The target was the bacterial transcriptional regulator MraZ: MIFSGEYEHRIDTQGRIAIPARFKTAFTDGIVLGRAYDACVIAYTPEEWERAASEIAKQPATSATARRLARLTFAGAFSANLDRIGRVVIPQQLRDYADLIEDVVIIGTGRFIEIWSSAAWAEERQTLDTEASAIAESAPSTPTENEQANGFVRNHQSESGE

The starting binder was a nanobody of 123 residues: QVKLEESGGGSVQAGGSLRLSCAASGHIFRILRSGWFRQVPGKEREGVARIRSKSGYTWYADSVRDRFTISQDNAKNTVYLQMNSLKLEDTAIYYCTLLVPLEDLGGFPFPVWGQGTQVTVSS

The site on MraZ comprised strand residues R35, A36 and A39, helical positions including R68, L69, L72, D96, Y97 and E123, and loop residues such as Y37, D99 and I101. Both chains are numbered sequentially, without an antibody scheme. All structures and effects described here were computed rather than measured, and real binding may differ. Each mutant was made from, and compared with, the best design so far, termed the baseline.

## Mutant 1: R52W

In CDR2, R52 formed salt bridges with the target's D99 and E123 and lay against A119 and A120. Carrying R52W, the binder was predicted to attach far less firmly. It could not be placed reliably, perhaps because a rigid, neutral indole could not reproduce arginine's fit and charge pairing.

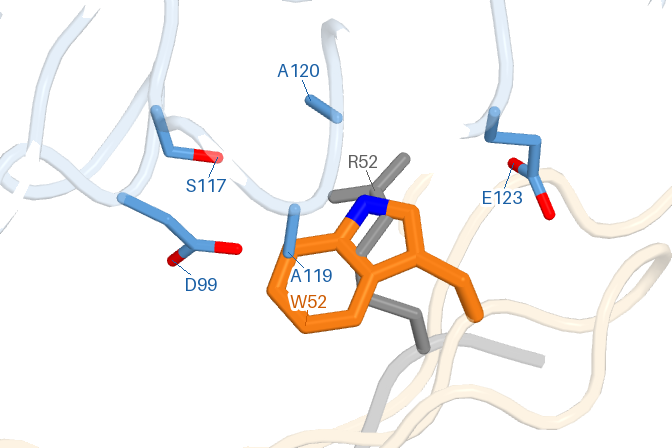
R52W near target D99, A119, A120 and E123, with the old side chain gray, the new one orange and target residues blue. Each close-up shows one of several predicted models, with close polar atoms joined by dashes; the description keeps to bonds found in a majority of the models.

## Mutant 2: D104S

The CDR3 residue D104 formed a salt bridge with the target's R68. Following D104S, the binder was expected to bind less tightly. Serine only grazed R68, and binder P109 lost target D38 and A39, although new contacts appeared elsewhere. The small side chain probably offered too little in exchange for the charge pair.

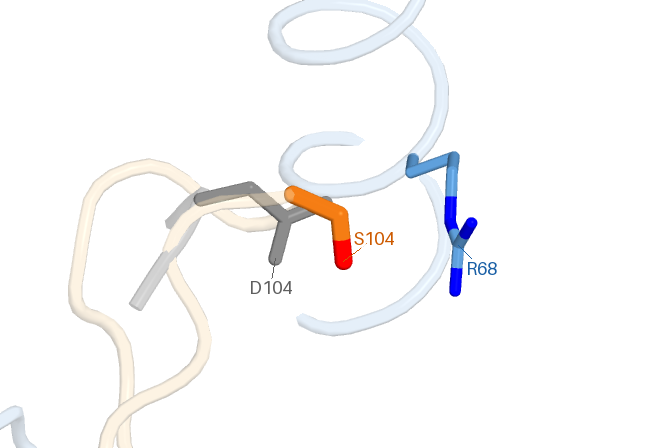
D104S beside target R68.

## Mutant 3: R50D

R50, in CDR2, paired with the target's D99 and touched I101. In the prediction, R50D strongly disfavored complex formation. No credible pose emerged, plausibly because the new carboxylate was repelled by target D96 and D99.

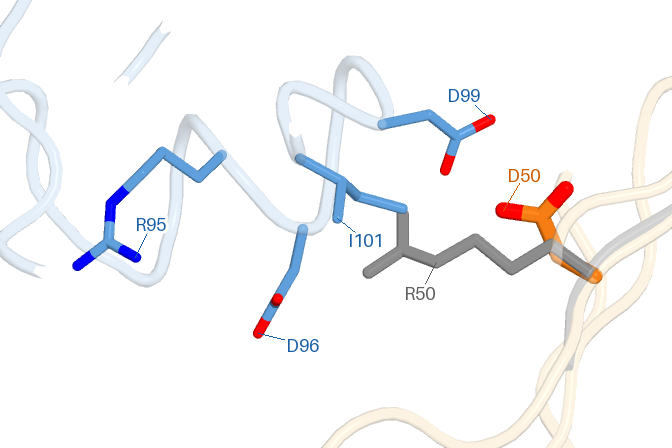
R50D laid onto the earlier pose, near target D96, D99 and I101.

## Mutant 4: R50L

The same arginine, salt-bridged to target D99, was next replaced by leucine. Carrying R50L, the binder formed a stronger modelled interaction than the baseline. Leucine still touched D99, binder Y57 gained target A122 and E123, and binder W59 hydrogen-bonded to target E102, while binder R33 lost its backbone bond to target D96. The new CDR2 contacts may have offset the missing charge. This mutant became the baseline.

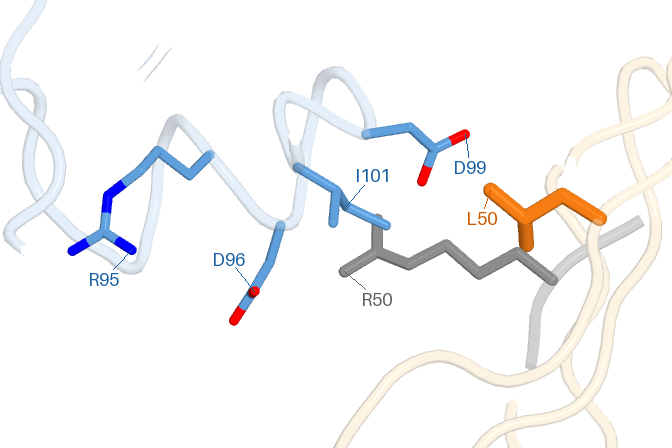
R50L near target D96, D99 and I101.

## Mutant 5: W59R, L99Y and L105W

In CDR2, W59 contacted the target's I101 and E102; in CDR3, L99 brushed target A39 and Y97, and L105 rested against R68. The predicted affinity of the W59R, L99Y and L105W mutant fell sharply. Its placement was uncertain. Lost indole contacts or crowding in CDR3 could have been responsible, but no mutation was tested alone.

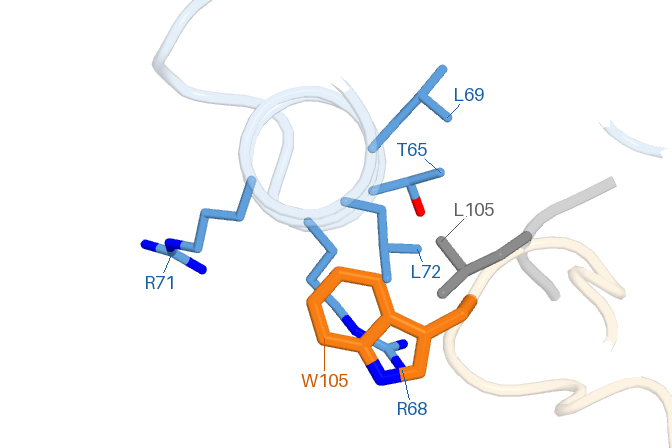
L105W laid onto the earlier pose, near target R68, L69 and L72.

## Mutant 6: L32I, G106Q and F110V

L32 in CDR1 and G106 in CDR3 made marginal contact with the target's E123 and Y37, respectively, while F110 in CDR3 had no stable partner. With L32I, G106Q and F110V, the binder was predicted to attach more firmly. Binder Q106 and L105 both gained target L69, and P109 lost target D38; I32 and V110 made no lasting contact. Better burial of the hydrophobic L69 was a plausible cause, although no single mutation could be credited. All three were carried forward.

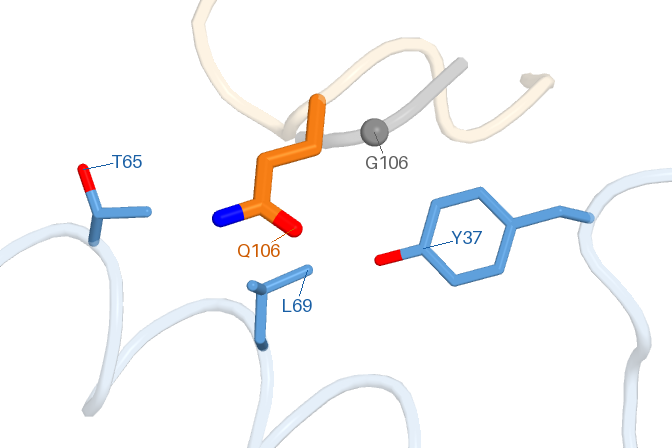
G106Q near target Y37, T65 and L69.

## Mutant 7: G107S

G107, in CDR3, only skimmed the target's Y37. Following G107S, the binder was expected to bind less tightly. Serine remained just as peripheral, and binder P109 lost its contact with Y37, suggesting that the loop relied on glycine's small size or backbone freedom.

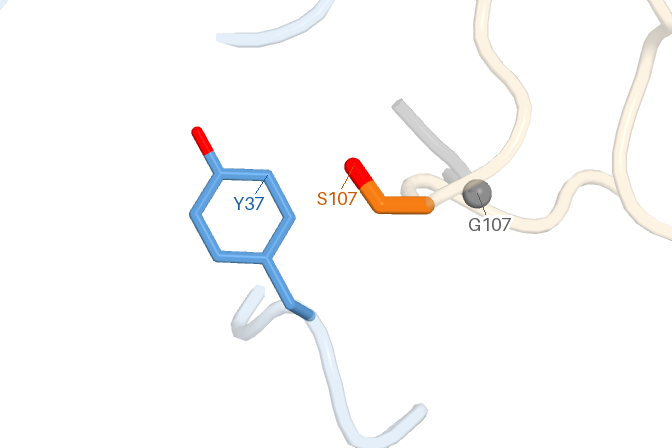
G107S beside target Y37.

## Mutant 8: R33Y

The CDR1 residue R33 lay against the target's D99 and formed a salt bridge with it. Relative to the baseline, R33Y seemed in the model to strongly disfavor complex formation. No dependable pose was found, probably because tyrosine could not complement this acidic patch.

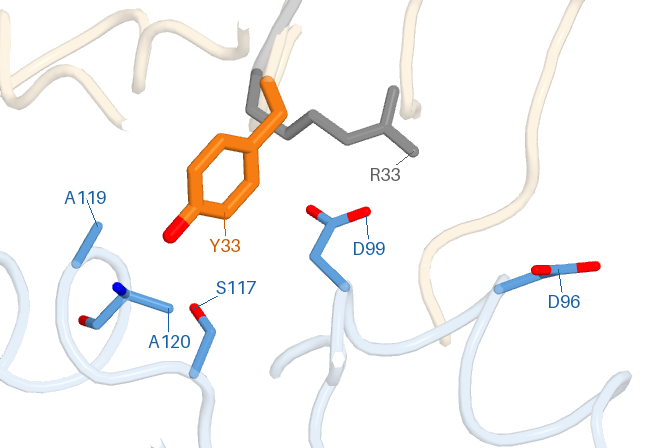
R33Y laid onto the earlier pose, near target D96 and D99.

## Mutant 9: D104Y

Binder D104 still formed its salt bridge with target R68. Carrying D104Y, the binder formed a computed interaction that roughly matched the baseline's. Tyrosine scarcely reached R68, so the bridge appeared dispensable in this background. The contacts did not explain why tyrosine was tolerated when serine had not been. D104 was retained.

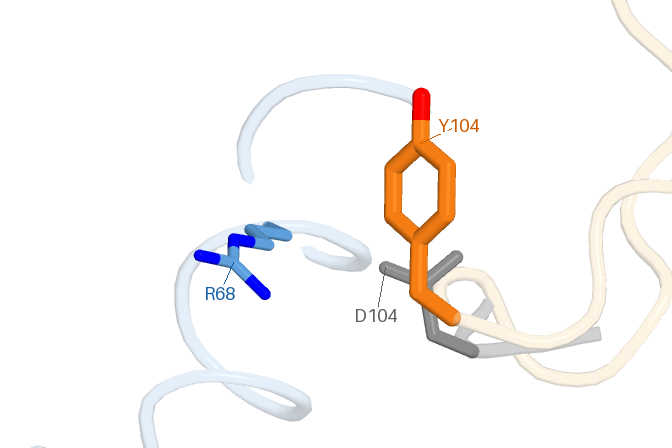
D104Y beside target R68.

## Mutant 10: R52K

In this baseline, R52 paired with the target's E123 and touched A119 and A120. The R52K mutant's predicted affinity decreased greatly. Lysine kept the salt bridge but lost both alanines, and binder K54 lost its hydrogen bond to target T127. New contacts with target R95 and D96 did not compensate. Charge alone seemed insufficient without arginine's reach and flat guanidinium group.

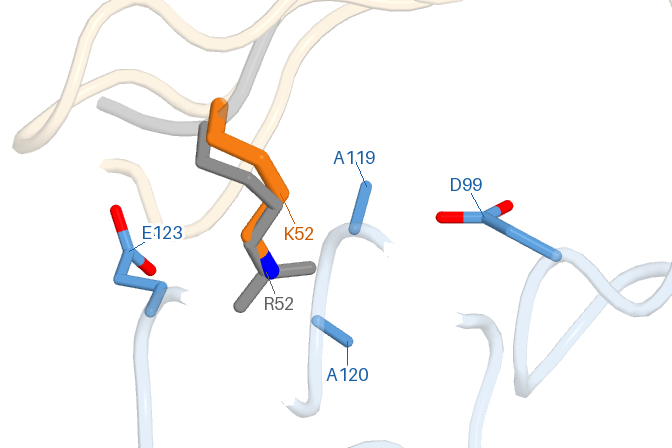
R52K near target D99, A119, A120 and E123.

## Mutant 11: L50R

Binder L50 touched only the target's D99. Carrying the reversion L50R, the binder was predicted to attach more firmly. Arginine now bridged both target D96 and D99 and touched I101. Binder R33 and framework F37 engaged D96, and I32 reached target A39, while the contacts gained with leucine disappeared.

Opposite exchanges had thus each been favored. The intervening mutations at 32, 106 and 110 may have let arginine reach a second carboxylate, though variability in the predictions could not be excluded. This mutant became the baseline.

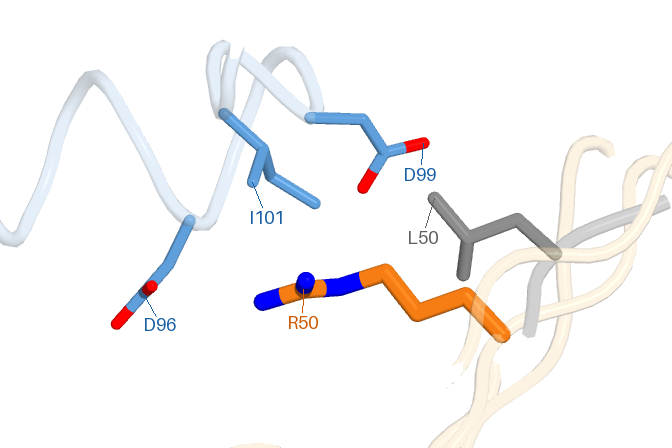
L50R near target D96, D99 and I101.

## Mutant 12: R52S

R52 again bridged the target's D99 and E123 and touched A120. Following R52S, the binder was expected to bind much less tightly. Serine offered only a hydrogen bond to E123, and binder I32, F37 and R50 lost target A39, D96 and I101, respectively. The arginine therefore appeared to help seat the surrounding interface.

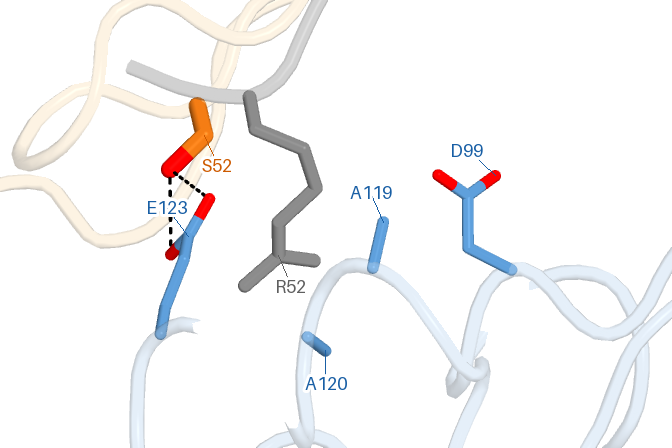
R52S near target D99, A120 and E123.

## Mutant 13: G107L

Binder G107 remained in glancing contact with target Y37. G107L was predicted to disfavor complex formation markedly. Leucine hardly engaged Y37, and the pose shifted: binder D104 lost its backbone hydrogen bond to target T65, L105 left target R68, and P109 replaced I32 against target A39. As with serine, a side chain here probably distorted the loop.

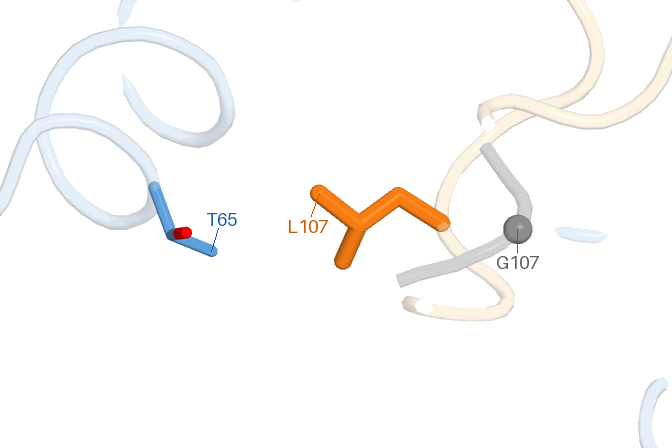
G107L near target T65.

## Mutant 14: R52G, K54T and G107K

In CDR2, R52 bridged the target's D99 and E123 and K54 hydrogen-bonded to T127, while G107 in CDR3 grazed target Y37. Carrying R52G, K54T and G107K, the binder formed a far weaker modelled interaction than the baseline. The pose moved and both salt bridges vanished, although binder T54 hydrogen-bonded to E123. Earlier mutants implicated positions 52 and 107, leaving the effect of K54T unresolved.

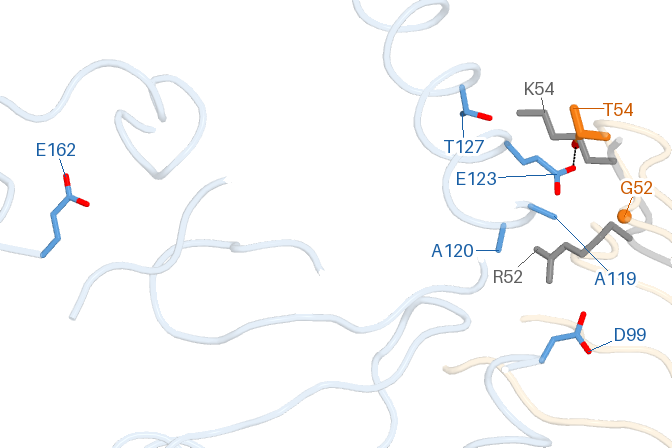
R52G and K54T near target D99, E123 and T127.

## Mutant 15: R30K

R30, in CDR1, made only slight contact with the target's E159. The R30K mutant's predicted affinity was essentially maintained. Lysine found no steady partner, consistent with a position that contributed little, and R30 was retained.

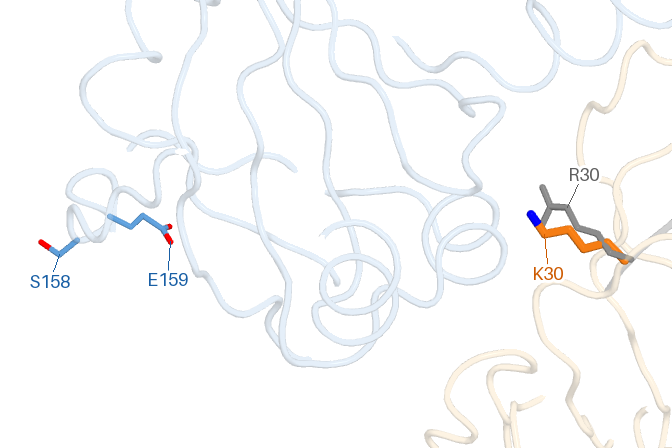
R30K near target S158 and E159.

## The final design

Mutant 11 was the best overall and was predicted to bind far better than the start, with a confidently modelled interface. It differed from the start only by L32I, G106Q and F110V.

Its sequence was: QVKLEESGGGSVQAGGSLRLSCAASGHIFRIIRSGWFRQVPGKEREGVARIRSKSGYTWYADSVRDRFTISQDNAKNTVYLQMNSLKLEDTAIYYCTLLVPLEDLQGFPVPVWGQGTQVTVSS

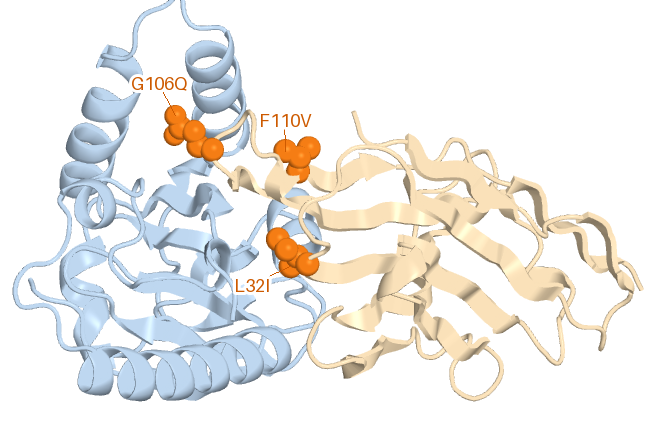
The final complex, with MraZ pale blue, the binder pale orange and side chains that differ from the start as orange spheres.

The predictions favored arginines facing the target's acidic D96, D99 and E123. Binder R52 tolerated no tested replacement, even lysine, and R33 did not tolerate tyrosine. Position 50 favored arginine in the final background and leucine in the starting one. Nearby, binder S55 and K54 hydrogen-bonded to target E123 and T127, while the aromatic F37, Y57 and W59 covered target D96, A119 and I101.

The target's Y37, L69, L72 and Y97 were met by the largely nonpolar CDR3 residues L99, L105, F108 and P109, with Q106 adding cover over L69. Binder position 104 accepted aspartate or tyrosine, and position 30 either basic residue. The predictions argued against an acid at binder position 50, serine at 104, replacing R33 or R52, and adding a side chain at G107.